The target was the Immunity MXAN-0049 protein domain-containing protein from Negativicutes, possibly just one domain of it.

Target sequence: MKYYIMYAETAVEEYFKPNDMLKDELMEGCLNSEFQYLNHEAIESEISEDGGLEFPDFVISGCVPLISDKFKRLLDDLKVDNLFYKPIIFTFNSLGIKEYYYLALPPRINCLNWDESNIQAEENEFLTEGELIQEAEDIVINDYAVGNYKIFKLANVTNQEIIVTEEIKNIIEEAKLENVYFAELKGVD

Starting minibinder: SKEEEIQRLLKEMRETLIEITRRLIELFRRMKAEGEKPSPLAKSKEDRKLERKLMKLFYKLQAVKAQ

Predicted starting complex, target first:
């Protein structure tokens, strides 16, 4: 099966820029991927005056992945039910703008091929003795270990790449969602 | 104090995220200028070191909060 890295373009001046997506609880929740730092309650967040007024279907703000209501409905229709979602309402009150998004966190799946992924390992003084911070510099995944997951991240490594199946990539492209791009993950074993 | 260390770590994490983002923007701009399809898979070792630094700061923050 083919897999793809799903990503967003961040250098588009016409796109809105979220204020405060680097707030502590959002940043920590997104980095942890264990969801214990977040709840499902909707929050409001201001739109930065420094950004544009176009609202794409996919934005990654810092480490926070954000999807439009249209993107969310597409995933619901596909029965992709394994992501964590937190509604975020972006506002620009002086212009009367309200735009509905979701923080969307895929699960981390233990599917990395450790022998082939060129693992960079470092000690961290605050981890339990013998625990390492590990990153896959050349991601290779084991196809058999992905199971039925369609959108996921990698477990036991610091990598933040969002990986999707070819089926999901094709459906997203067919739906013509804005600012969703794919790079083929060639490392599949 | 504990709270002061937490705020210092959060500041460093935000600054690191900003730099990671700036470097990604520059990478995509360069790839487009060279006629290549932008891809985050083209990140350098230096880009990945910043990402590991972010995670080191995150784990340190968790340890400080647990004190």
């Amino acid at each position: 099966m083919k897999y793809y890295i799903m990503y967003a373009e961040t250098a588009v001046e016409e796109y809105f820029k979220p204020n405060d997506m680097l707030k502590d609880e959002l940043m920590e929740g997104c980095l942890n991927s264990e969801f214990q730092y977040l709840n499902h309650e909707a929050i409001e967040s201001e739109i930065s005056e420094d950004g544009g007024l176009e609202f794409p279907d996919f934005v990654i703000s810092g480490c926070v992945p954000l999807i439009s209501d249209k993107f969310k409905r597409l995933l619901d229709d596909l029965k992709v039910d394994n992501l964590f979602y937190k509604p975020i309402i972006f506002t620009f009150n002086s212009l009367g703008i309200k735009e509905y998004y979701y923080l969307a966190l895929p699960p981390r799946i233990n599917c990395l091929n450790w022998d082939e992924s060129n693992i960079q390992a470092e000690e961290n003084e605050f981890l339990t003795e013998g625990e390492l911070i590990q990153e896959a510099e050349d991601i290779v995944i084991n196809d058999y270990a992905v199971g039925n997951y369609k959108i996921f991240k990698l477990a036991n490594v610091t990598n933040q790449e969002i990986i999707v199946t070819e089926e999901i990539k094709n459906i997203i492209e067919e739906a013509k969602l804005e600012n969703v791009y794919f790079a083929e993950l060639k490392g599949v074993d | 104090s504990k709270e002061e260390e937490i705020q210092r770590l959060l500041k460093e994490m935000r600054e690191t995220l900003i730099e990671i983002t700036r470097r990604l923007i520059e990478l995509f701009r360069r790839m487009k200028a060279e006629g290549e399809k932008p891809s985050p898979l083209a990140k350098s070792k230096e880009d990945r070191k910043l990402e590991r630094k972010l995670m080191k700061l995150f784990y340190k923050l968790q340890a400080v909060k647990a004190q």

All structures and changes in binding described here were predicted, not measured.

The first variant was L41M, in the loop between the binder's two helices, where Leu41 rested against Ile5 on a strand of the target. The calculation disfavored it relative to the starting design. Met41 still lay on Ile5, and the binder's Arg48 even picked up a salt bridge to the target's Glu137, so the contacts did not explain the result. Possibly the more flexible methionine cost more to hold in place without reaching anything new.

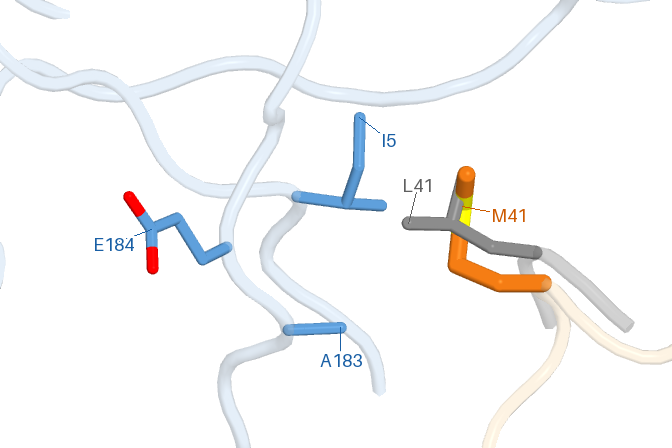
L41M near the target's Ile5, Ala183 and Glu184, with the old side chain in gray, the new one in orange and target residues in blue. The close-ups each come from a single predicted structure, whose polar contacts are dashed; the text counts only contacts that most of the models share.

The next variant combined R14W with L41M. Arg14, on the binder's first helix, formed a salt bridge with the target's Asp24 and lay along Met27, while Leu41 touched Ile5. Predicted affinity was far lower than for the starting design. Neither new residue could be placed reliably, so there were no contacts to interpret. Since L41M alone had done less damage, the tryptophan probably added to the loss. Its rigid, uncharged ring could not have replaced arginine's charge pairing with an aspartate.

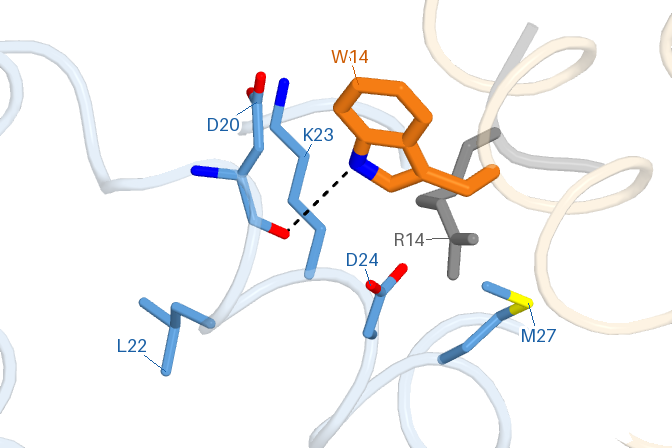
R14W with the target's Asp20, Leu22, Lys23, Asp24 and Met27.

L41I exchanged the loop leucine that sat on the target's Ile5 for its isomer. This variant scored below the starting design. Ile41 kept Ile5 and also reached Ala183, and the binder's Lys37 came to rest on the target's Tyr181, so no lost contact accounted for the drop. Isoleucine branches right next to the backbone, which may have suited the loop's shape less well.

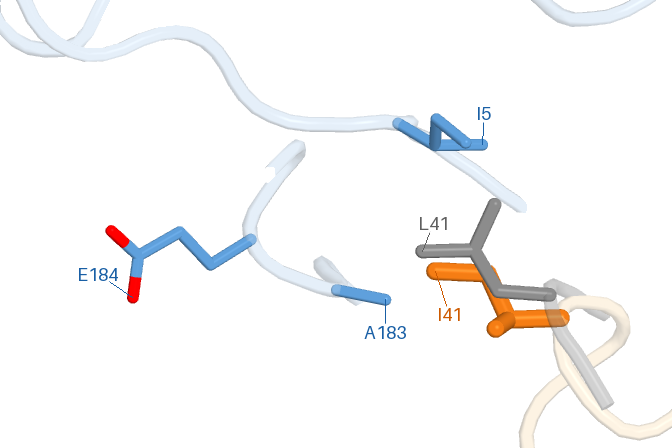
L41I with the target's Ile5, Ala183 and Glu184.

In the same loop, S39R put a long, charged side chain in place of a serine that only grazed the target's Tyr7 and Ala183. The change was computed to be unfavorable. Arg39 merely brushed Tyr7 and found no acidic partner, although the binder's Leu24 gained a contact with the target's Thr10. The arginine apparently offered little in return for whatever serine had done for the loop.

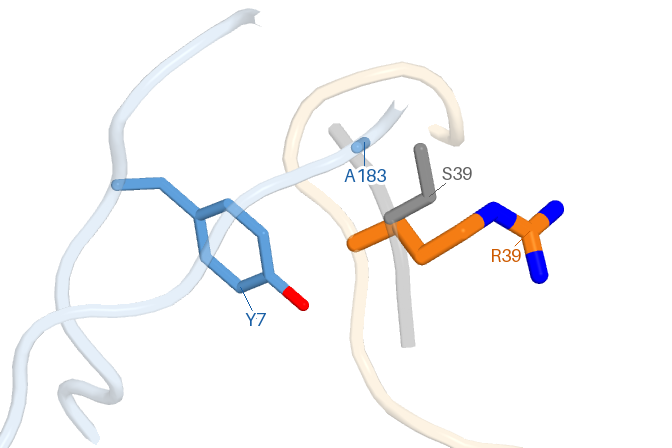
S39R with the target's Tyr7 and Ala183.

K56W fell on the binder's second helix. Lys56 lay against the target's Glu122 and Ile133, paired its charge with Glu122, and hydrogen-bonded through its backbone to Asn124. Predicted affinity was lower with tryptophan, and the starting design remained the current lead. Trp56 settled against Phe126 and Ile133, but the salt bridge and hydrogen bond disappeared, as did the contact between the binder's Leu17 and the target's Cys63. Lysine probably suited this mixed surface because its carbon chain could cover the isoleucine while its tip met the glutamate. An aromatic ring could do only the first job.

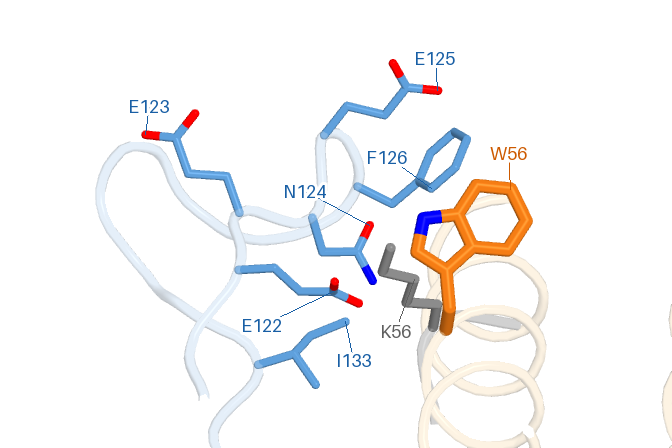
K56W with the target's Glu122, Glu123, Asn124, Glu125, Phe126 and Ile133.

S39A removed just the hydroxyl from the loop serine at the fringe of the target's Tyr7 and Ala183. The calculation disfavored this variant, and gave no dependable placement for Ala39. With both a larger and a smaller replacement faring worse, serine's role may have been internal to the binder. Serine hydroxyls often steady turns by bonding to nearby backbone, though the interface contacts could not establish that here.

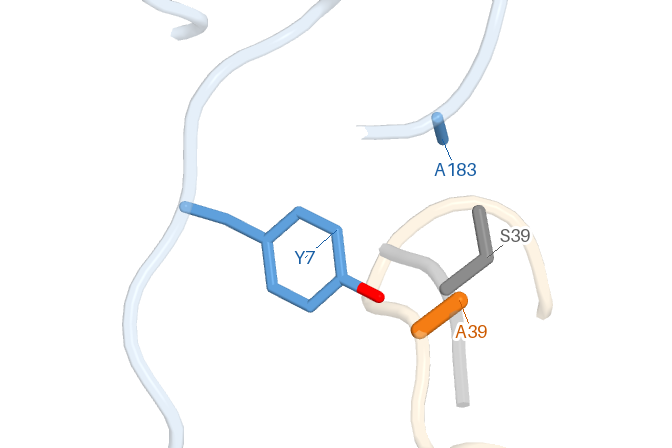
S39A with the target's Tyr7 and Ala183.

R52K and L57Y were then made together on the second helix. Arg52 formed salt bridges with the target's Glu122 and Glu135, and Leu57 had no consistent contact with the target. The pair scored above the starting design and became the current lead. Lys52 preserved those salt bridges and lay against Glu122, Ile133 and Glu135, while Tyr57 reached Phe126 in a target loop. The binder's Lys56 also gained a contact with Glu125. An aromatic partner for the phenylalanine and a closer fit of lysine along the strands were both plausible benefits, but the variant could not separate them.

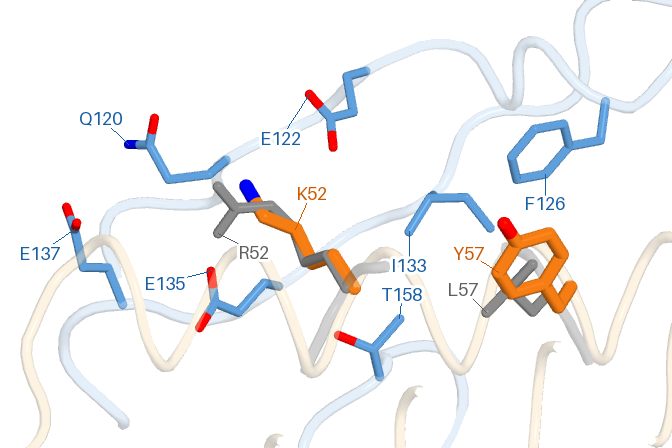
R52K and L57Y with the target's Gln120, Glu122, Phe126, Ile133, Glu135, Glu137 and Thr158.

On that background, L10F enlarged a residue of the first helix that touched the target's Asp24. It was computed to be favorable and was carried forward. Phe10 stayed on Asp24 and extended to Glu28, one turn along the same target helix. Although both are acidic, their side chains have carbon stems that a flat ring can cover, and the broader coverage was the likely source of the gain.

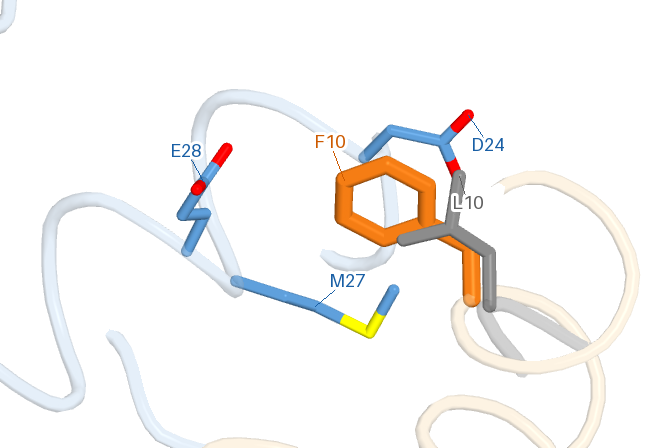
L10F with the target's Asp24, Met27 and Glu28.

Q62R added a positive charge near the end of the second helix, where Gln62 hydrogen-bonded to the target's Glu28. Predicted affinity was essentially unchanged, and the current lead kept its glutamine. Arg62 made salt bridges with Glu28 and Glu34, and both leaned on and hydrogen-bonded to Tyr37. The binder's Met55 also reached the target's Asn32. These extra contacts may have done no more than repay the cost of ordering a long side chain and stripping water from the charged groups.

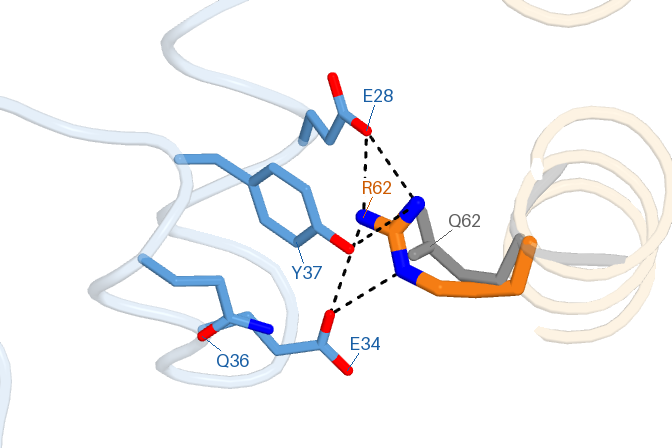
Q62R with the target's Glu28, Glu34, Gln36 and Tyr37.

A helical turn further on, K65D reversed the charge of a lysine that formed a salt bridge with the target's Glu28. This variant scored far below the current lead. The model could not position Asp65 with any certainty, so the explanation rested on general chemistry. The change would have replaced attraction to Glu28 with repulsion, beside a target helix already rich in acids. Aspartate is also a poor helix former, which may have added to the penalty.

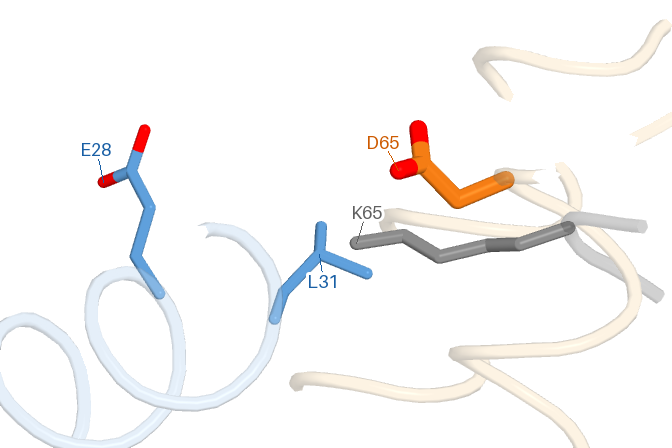
K65D with the target's Glu28 and Leu31.

I25T, on the first helix, kept a branched side chain but made it smaller and polar. Ile25 had been resting on Thr10 in a loop of the target. The calculation favored the change, making this variant the current lead. The binder's Thr25 hydrogen-bonded to Thr10 and fitted against Ala11. Threonine probably matched this small patch well because it offered both a hydroxyl for the polar residue and some nonpolar surface for the alanine.

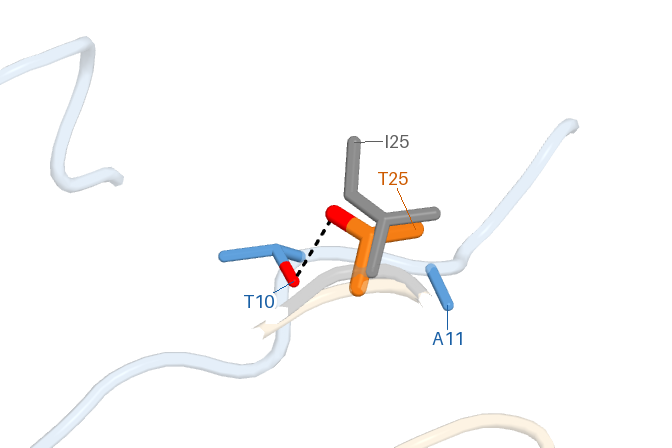
I25T with the target's Thr10 and Ala11.

R14H and T21N came together, both on the first helix. In the current lead, Arg14 had its salt bridge to the target's Asp24, hydrogen-bonded to the backbone of Leu22, and lay across Leu22 and Met27. Thr21 made only glancing contact with the target's Gly62. The pair was computed to be strongly unfavorable.

His14 touched the target's Met21 and Met27 and hydrogen-bonded to Asp24, but the salt bridge and the bond to Leu22 were gone. Asn21 only skimmed the target's Thr10 and Gly62. The binder's Leu17 and Ile18 both came off Leu22, and Phe10 lost Glu28. New contacts from the binder's Lys43 to Glu161 and from Tyr59 to Leu127 evidently did not compensate. Histidine, shorter and mostly neutral, may have failed to anchor this stretch of helix. That would agree with the R14W result, but position 14 was never changed alone, and the asparagine could have shared the blame.

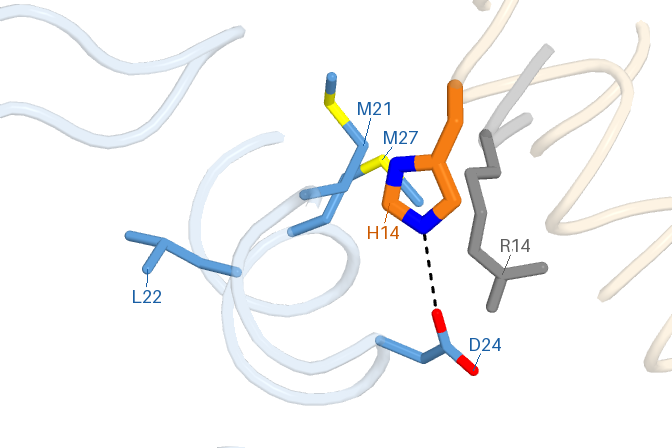
R14H with the target's Met21, Leu22, Asp24 and Met27.

P40M replaced the loop proline that sat against the target's Tyr7. It scored below the current lead. Met40 hardly reached the tyrosine, and the loop's contacts rearranged: the binder's Pro38 met Tyr181, Ser39 made a backbone hydrogen bond to Tyr7, and Leu41 moved from Ala183 to Tyr7. The binder's Lys32 also stopped packing against Glu9. Proline probably served both as a compact partner for the aromatic ring and as a restraint on the loop's backbone.

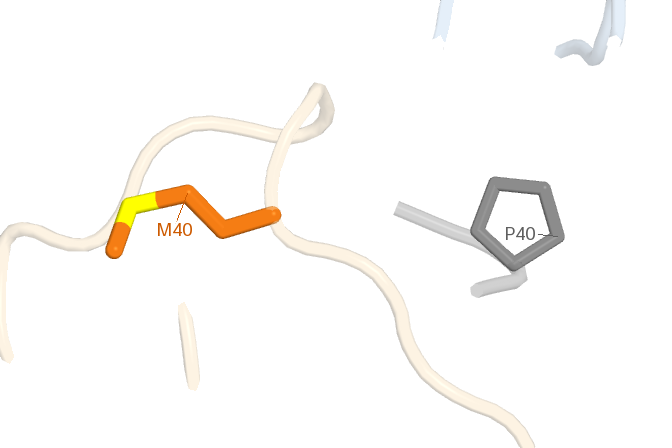
P40M, with the old binder laid onto the new pose and no target residue near enough to be drawn.

K52A cut back the binder lysine that lay on the target's Glu122, Ile133 and Glu135 and formed salt bridges with the glutamates. The calculation found little difference, so Lys52 stayed. Ala52 was only marginally in touch with Glu122 and Ile133, while the binder's Lys65 gained some packing against Glu28. The lost salt bridges thus seemed to have little net value, perhaps because the binder's Arg48 and Lys56 were already placed to pair with the same glutamates.

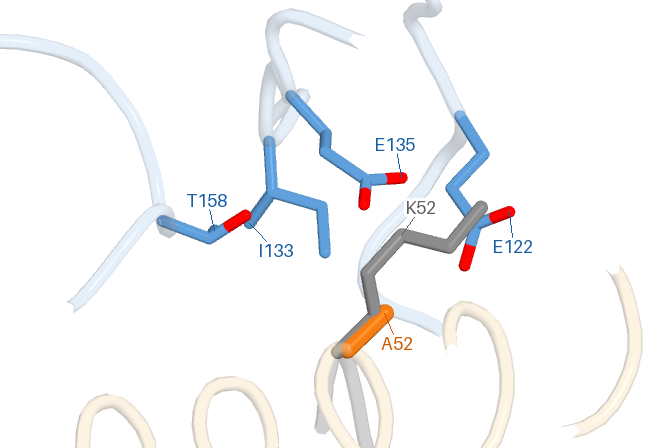
K52A with the target's Glu122, Ile133, Glu135 and Thr158.

L41I was tried again, now on the current lead, in which Leu41 touched the target's Ala183 rather than Ile5. Predicted affinity was lower here too. Ile41 kept Ala183, and the binder's Phe28 and Arg48 gained contacts with the target's Thr10 and Glu137, respectively. The contacts again left the loss unexplained, but the same result on different backgrounds, along with L41M, suggested a preference for leucine's particular shape.

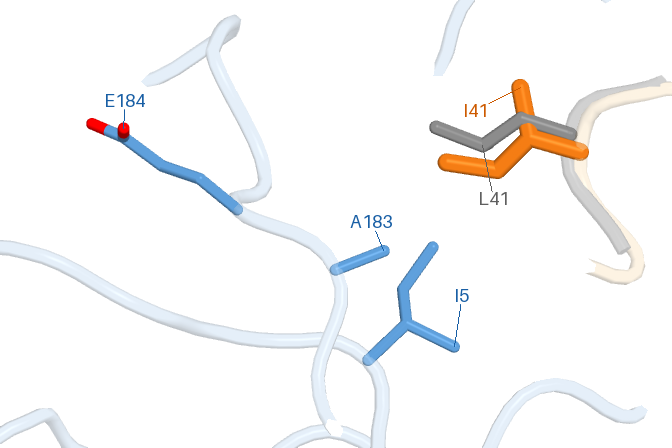
L41I with the target's Ile5, Ala183 and Glu184.

The best design overall carried L10F, I25T, R52K and L57Y. Its predicted affinity was far higher than that of the starting design, and its interface was modelled with confidence.

Final sequence: SKEEEIQRLFKEMRETLIEITRRLTELFRRMKAEGEKPSPLAKSKEDRKLEKKLMKYFYKLQAVKAQ

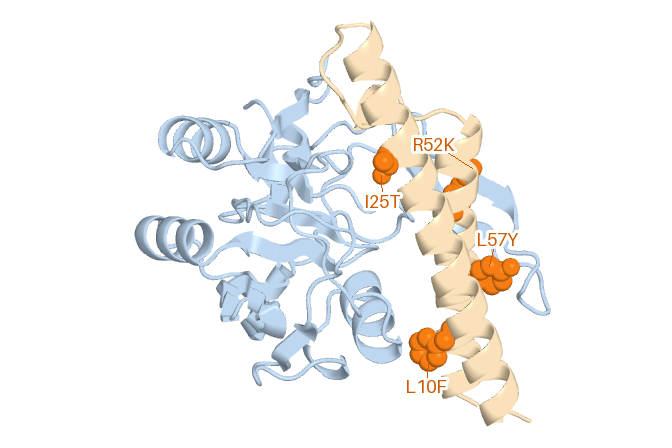
The whole final complex, with the target in pale blue, the binder in pale orange and the side chains that differ from the start as orange spheres.

For this target, the predictions favored a binder that met acidic patches with well-placed positive charges and covered the nonpolar surface between them. The clearest charge preferences were Lys65 facing the target's Glu28 and Lys56 facing Glu122 and Glu125. Arg14, opposite Asp24, also looked worth keeping, though it was only replaced alongside other changes. Adding a charge at binder position 62 or removing one at 52 made little difference.

The calculations also favored an aromatic ring at binder position 10, over the target's Asp24, Met27 and Glu28, and a small hydroxyl-bearing residue at 25, beside Thr10 and Ala11. Tyr57 against the target's Phe126 was favored as part of a pair with Lys52. The binder's Leu17, Phe28 and Phe58 supplied further nonpolar contact, around Met27, Tyr7 and Leu31 respectively, but went untested.

The things to avoid, according to the predictions, were an acid at binder position 65, a bulky aromatic in place of Lys56, and probably ring side chains in place of Arg14. The binder's Ser39, Pro40 and Leu41 were best left alone, since every replacement tried in that loop was disfavored, even those that added contacts.